# A helical minibinder against a nucleoside diphosphate kinase regulator

The binder covers a mixed surface on the nucleoside diphosphate kinase regulator from Devosiaceae. It includes a loop where acidic residues flank a small nonpolar patch, strands bearing arginines and hydrophobic side chains, and the start of a helix. The structures described here, and every rise, fall or lack of change in binding, are computational estimates rather than measurements.

Target sequence: MSKSSEPRILLGETEHQTLLSLARSGRGEALLVELERARIVPDRKVPDDAVRMGARVTYLADGRREVTVRLVYPAEADIAEGRISVLTPVGTALLGLRPGQSIAFEAPDGSERSLTVKSVEAGSLKALPCPRGPGAPK

Starting binder, 70 residues: SYIYRRIFNVLFDYFDIIKHLVYKSGGDTDKWKQPIELFLINYGYIGLVDYLTDDFIKELYQMFKDLINQ

Predicted complex (target, then binder):
């Protein structure tokens, strides 16, 4: 309900297909709702500052707490390293937003939460603390 | 109390994630607090974060460490 009253998110064709597959595989009901209502554009037409997979996002939670995370697919999620899955409530809510945009979403306890995107940096694998070295376990 | 039981139950529902966070902390409860807060925020439980006193965080850490070792 609250997310359906927001503007439709804008997604590139490639990410839309990948995310749709993921959302249909199970635990992605909220994501599926957003993907089915999304405005789909060619990949080149997605704004450079939109939250996409791999983006490093700083957002303000409930108007009170600034948080920086990287938005990733579930297999890459590691909260200890600041990577959150797109399937989580906040991860789903962040997708497709741009700096200055706010959105409301429903928490698991039924309460309404909000977030406001403050900044978006395109995903960077160079942000990893240790480059891949020879002999490291895989 | 209800709030502390609520927080424990939320963490326990995501035991695999919490177990991973215990391993990543390396026994340092200070390194565990911030990831637990981020977990709560990320799953929409920011309203519970204010109840995570330093003492409760240490208690939760020990409880989950004990559960992992069972």

In the starting model, binder helix 2 lies against the target loop running from D78 to E81. Helix 3 reaches from that loop across the strands to target T88, P89 and V90, while helix 4 sits near target D62, R64, P108 and R113. Every replacement is in the binder, and each variant is made from and compared with the current lead, initially the starting design.

## Helix 1 and helix 4

I3E puts an acidic side chain in helix 1, where I3 has no steady contact with the target. In this binder, I3E does not appreciably alter predicted binding, and the starting design remains the current lead. The glutamate also finds no partner, which probably explains the tolerance, although binder H20 loses its packing against target D78.

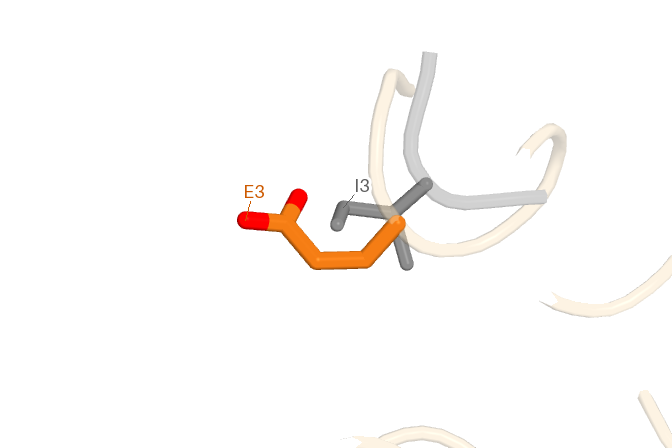
Close-up of I3E, with the old side chain gray and the new one orange; target residues, blue in the close-ups, are too distant to appear here. Each close-up shows one of several predicted models, with close polar atoms joined by dashes; the text goes by what most predictions agree on, which may be fewer bonds.

I46M replaces a helix 4 isoleucine that rests against target A61, D62, R64 and R113. The replacement is predicted to render the binder more potent at binding the target, and this variant becomes the current lead. M46 keeps the contacts with D62 and R113. Target R65 meanwhile trades its salt bridge with binder E37 for one with binder D50, and gains packing from binder V49. A flexible, unbranched side chain may let helix 4 settle more comfortably against the strand.

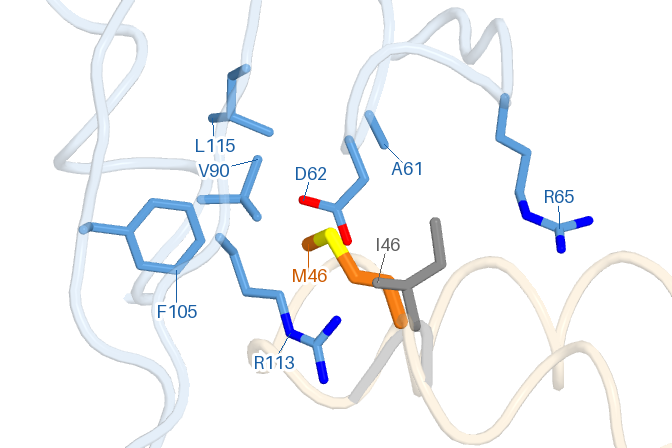
I46M among target residues including A61, D62, R65 and R113.

## Helix 3 across the strands and loop

I41D introduces a charge where I41 lies against target Y59, R65 and V67. The models indicate that introducing I41D will sharply lower binding to the target, so I41 stays. D41 forms a salt bridge with R65, but the isoleucine's packing disappears, as does the bridge from binder D50 to that arginine. The new ion pair seems merely to displace an existing one, at the cost of hydrophobic contact.

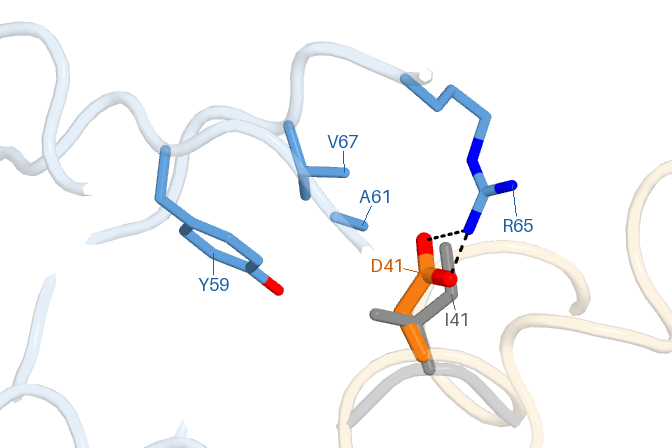
I41D beside target Y59, A61, R65 and V67.

The binder is next changed by I41F, which offers a larger hydrophobic group to the same patch of target Y59, R65 and V67. What follows for predicted binding is severe impairment, and I41 is again retained. F41 contacts target A61, R65 and V67 but not Y59, and binder V49 comes off R65. Taken with the aspartate result, this suggests that the site selects for size and shape as well as nonpolar character.

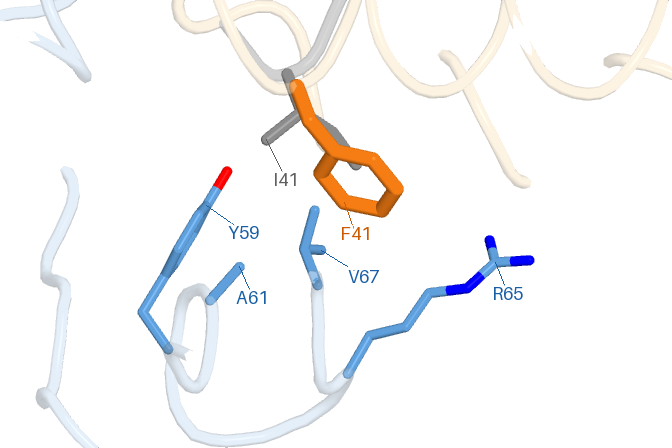
I41F beside target Y59, A61, R65 and V67.

P35F replaces a helix 3 proline that touches target A80. P35F is a predicted gain for binding and joins I46M in the current lead. F35 still contacts A80, and binder L21 now also reaches target I79. The benefit could come from the added ring or from removing proline, which restricts the backbone and cannot donate a helical hydrogen bond. This variant alone does not separate the two.

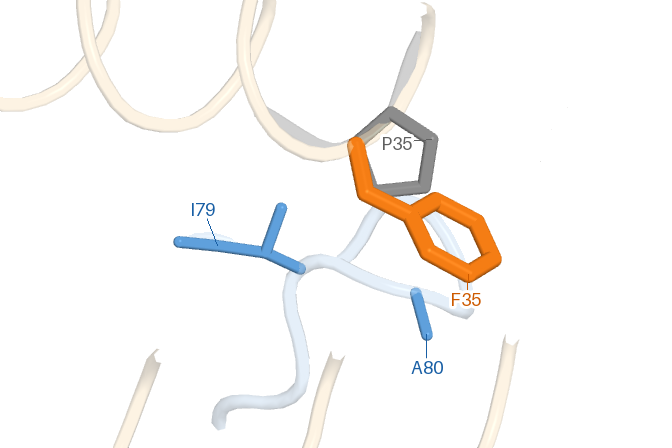
P35F next to target I79 and A80.

N42S shortens a residue that fits against target I84 and T88, hydrogen bonds to T88, and makes a backbone-to-backbone hydrogen bond with target V90. In this binder, N42S leaves computed binding about the same, and the current lead keeps N42. Serine preserves only the backbone bond, and binder F39 loses its packing with target I79. The backbone interaction, available to either residue, may be what matters most here.

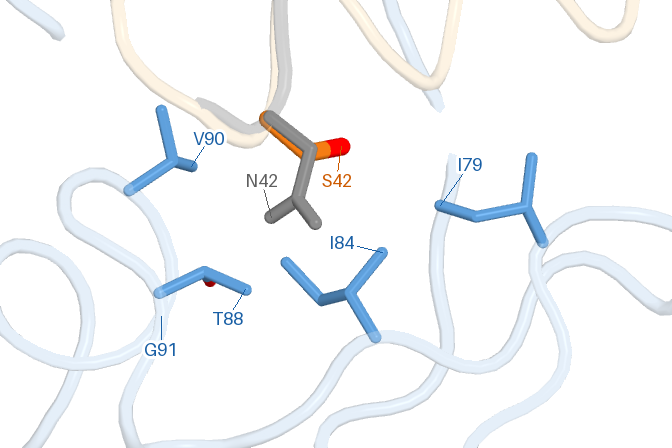
N42S with target I79, I84, T88, V90 and G91.

## Helix 2 and the acidic loop

K24Q removes the charge from a lysine that leans on target A80 and forms a salt bridge with target E81. K24Q is predicted to render the binder less potent at binding the target and is set aside. Q24 keeps the A80 contact and hydrogen bonds to target D78, but the salt bridge is gone, and binder H20 loses both its hydrogen bond and its packing with D78. A neutral amide appears to be an incomplete substitute for a positive charge beside this loop.

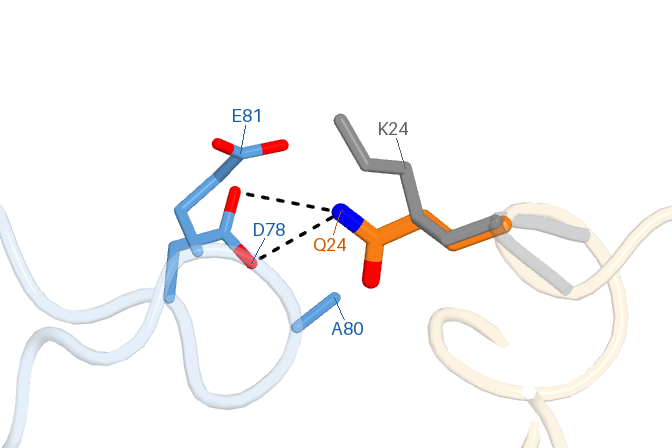
K24Q facing target D78, A80 and E81.

D16G strips the side chain from a helix 2 aspartate that only grazes target K138. Introducing D16G is expected to leave binding to the target intact, and the current lead is unchanged. G16 has no steady target contact. Glycine often destabilizes helices, but no clear cost appears here, and the brush with K138 probably contributes little.

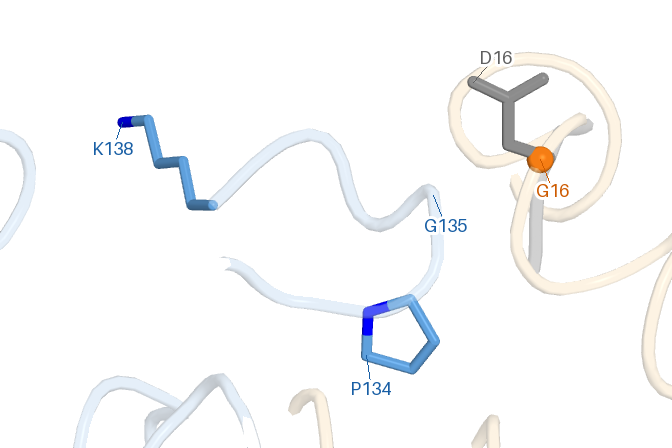
D16G near target P134, G135 and K138.

The binder is changed by K24I, placing a branched hydrocarbon where lysine meets target A80 and E81. What follows for modelled binding is a large impairment, so K24 stays. I24 scarcely reaches A80 and cannot pair with E81. Packing is also lost from binder H20, L38 and M46 to target D78, V69 and D62, respectively. Both replacements at this position point to a need for charge, and isoleucine may fare worse because it also lacks glutamine's reach and polarity.

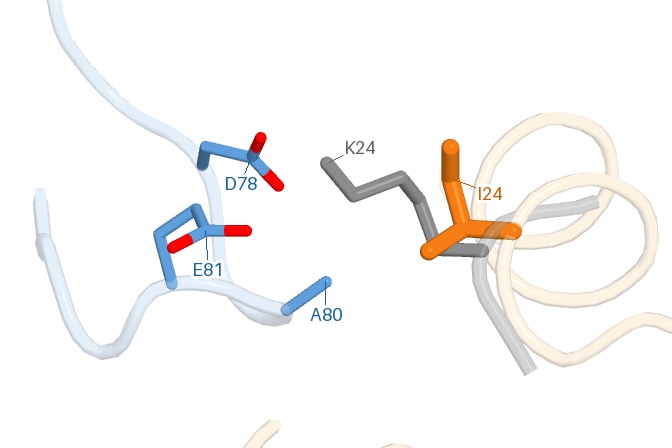
K24I facing target D78, A80 and E81.

## Helix 3 at the loop's nonpolar patch

F35D exchanges the ring resting on target A80 for a short acidic side chain. F35D is binding-neutral in the prediction, and F35 remains in the current lead. D35 still sits against A80, while binder K24 gains a salt bridge with target D78 and binder K31 hydrogen bonds to the A80 backbone. The ring seems dispensable, though these polar contacts may offset its loss.

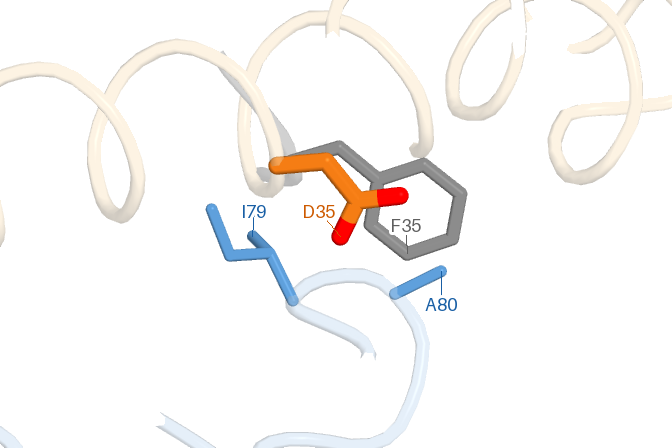
F35D next to target I79 and A80.

F35S puts a small, uncharged polar group at the same contact with target A80. In this binder, F35S makes little difference to predicted binding and is not carried forward. S35 only skims target I79 and A80, and binder K24 adds a salt bridge with target D78 and packing against E81. Since phenylalanine, aspartate and serine perform similarly, the earlier gain probably owes more to removing proline than to adding a ring.

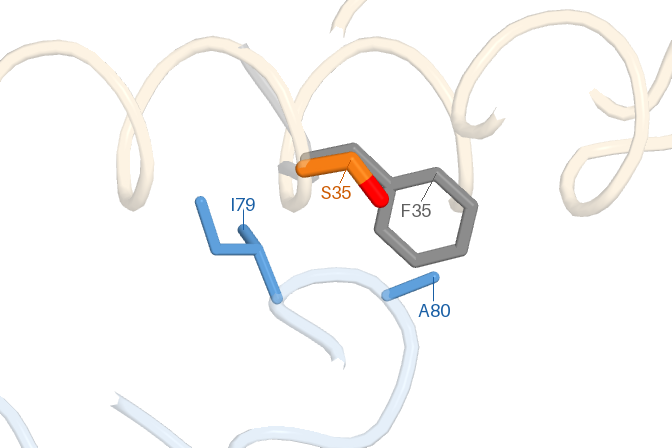
F35S next to target I79 and A80.

F39V shrinks a helix 3 phenylalanine that presses against target I79. By computation, F39V renders the binder far less potent at binding the target, and F39 is kept. The variant cannot be placed reliably on the target, so its contacts are unknown. Valine may be too short to cover I79, and it is also less suited to a helix.

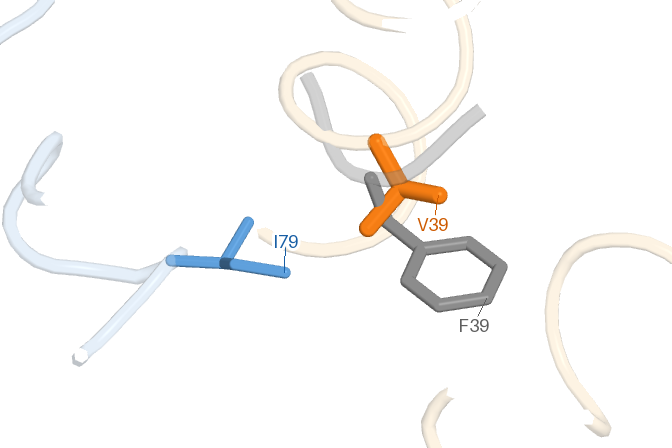
F39V beside target I79.

## The arginine strand and neighbouring loops

D50W replaces a helix 4 aspartate that forms salt bridges with target R64 and R65. The prediction is that introducing D50W will greatly lower binding to the target, so D50 stays. No trustworthy arrangement of the complex emerges. Lost charge pairing is a plausible cause, but the bulk of tryptophan could also contribute.

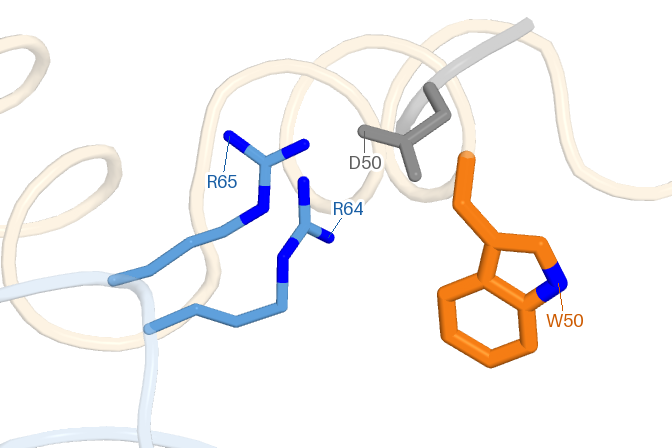
D50W laid onto the earlier design's pose, with target R64 and R65.

The binder is changed by Y43V, at a helix 3 tyrosine that lies against target T88. What follows for predicted binding is impairment, and Y43 is retained. V43 makes only glancing contact with target P89 and P108. Binder N42 and M46 gain packing with target I79 and F105, respectively, but binder F39 loses I79 and binder I41 loses target V67. The tyrosine may help seat the helix so that its neighbours pack well.

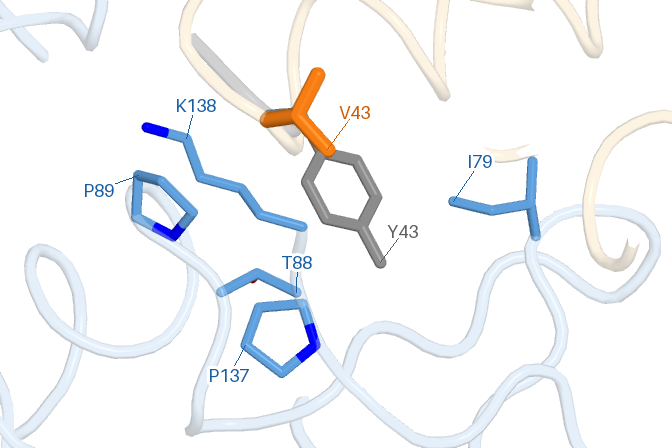
Y43V with target residues including I79, T88 and P89.

## The flanking contacts of helices 2 and 4

I17T places a smaller, more polar residue in helix 2, where I17 just brushes target I79. I17T is computed to be binding-neutral, and the current lead keeps I17. Threonine makes the same faint contact, suggesting that this position supplies little of the hydrophobic interface.

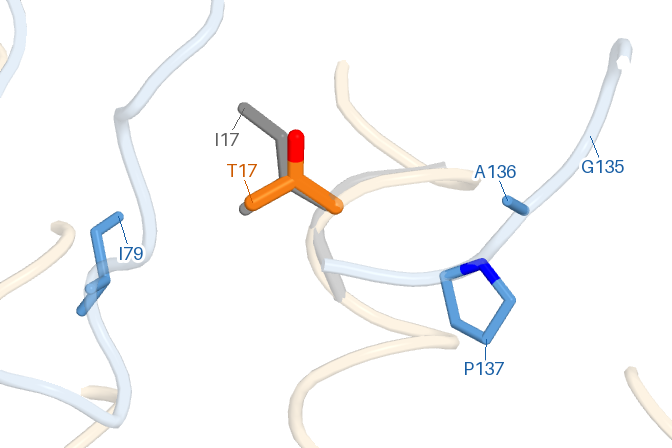
I17T near target I79, G135, A136 and P137.

L21Y enlarges a helix 2 leucine that nestles against target I79 and A80. In this binder, L21Y strongly reduces predicted binding and is set aside. Y21 retains only A80. Binder H20 loses its hold on target D78, and binder K24 leaves A80. K24 gains a salt bridge with D78 and binder F35 reaches I79, but these evidently do not compensate. The ring probably crowds the closely fitted side chains around the loop.

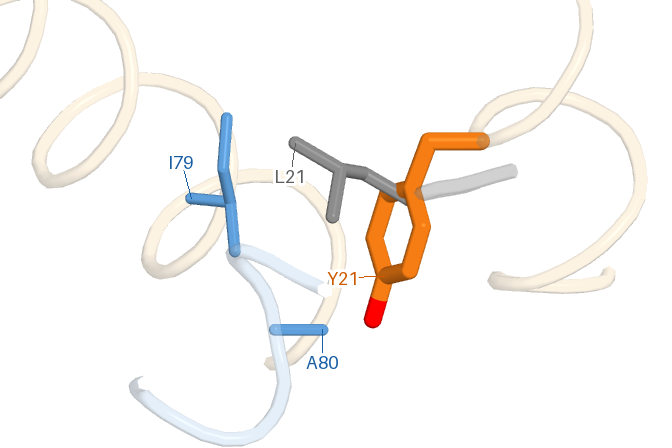
L21Y against target I79 and A80.

V49Y enlarges the helix 4 valine that rests against target R65. V49Y is expected to render the binder less potent at binding the target, so V49 stays. Y49 only skirts target R64 and R65. Binder E37 pairs with R65, binder N42 hydrogen bonds to target Y59, and binder Y43 reaches target I79. However, binder L38 and F39 both lose I79, and L38 also loses target V69. Accommodating the ring may shift helix 3 away from its preferred packing.

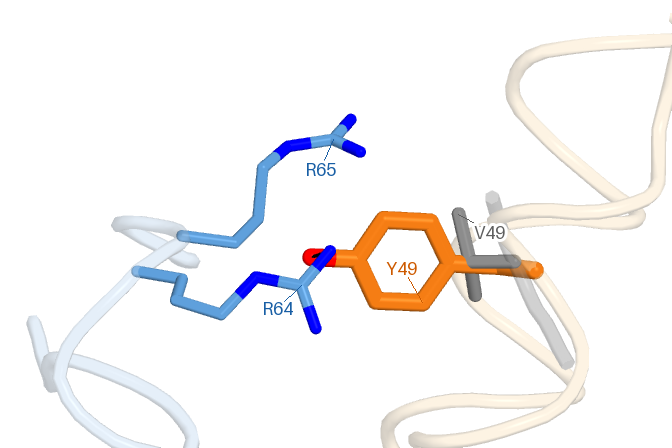
V49Y beside target R64 and R65.

## The whole interface

The best design overall is I46M+P35F. Its predicted binding is far better than that of the starting design, and its interface is modelled with confidence.

Final binder: SYIYRRIFNVLFDYFDIIKHLVYKSGGDTDKWKQFIELFLINYGYMGLVDYLTDDFIKELYQMFKDLINQ

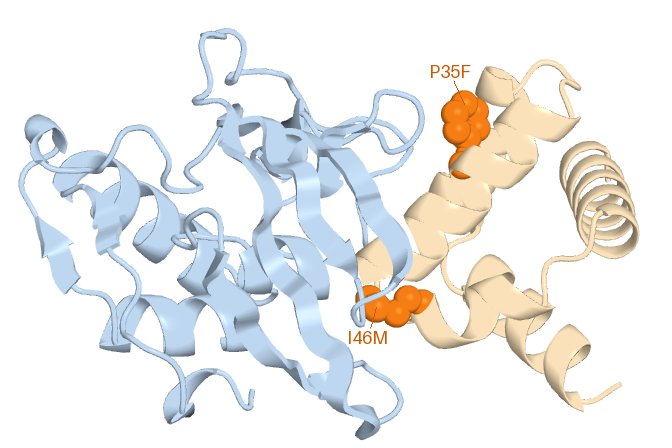
The final complex, with the target pale blue, the binder pale orange, and the side chains introduced by I46M+P35F as orange spheres.

At the target's D78 to E81 loop, the predictions favor hydrophobic cover bordered by positive charge. Binder L21 and F39 cover the nonpolar patch, and K24 supplies a long, basic side chain for the acidic edge. Binder H20 and L38 also contact this loop, and Y45 meets target P108, though none of these is tested by replacement.

Across the strands and nearby loops, the models prefer a medium-sized aliphatic residue at binder position 41, tyrosine over valine at 43, and methionine over isoleucine at 46. A compact residue at 49 and an acidic one at 50 suit the target's arginines. Binder positions 3, 16 and 17 tolerate the replacements tried, position 42 accepts serine with its backbone hydrogen bond intact, and position 35 accepts aromatic, acidic or small polar side chains.

The predictions argue against proline at binder position 35, bulky rings at 21, 41, 49 or 50, and shrinking the aromatic residues at 39 or 43 to valine. They also disfavor removing the charge at 24, or giving up hydrophobic packing at 41 for a salt bridge to an arginine that already has a partner.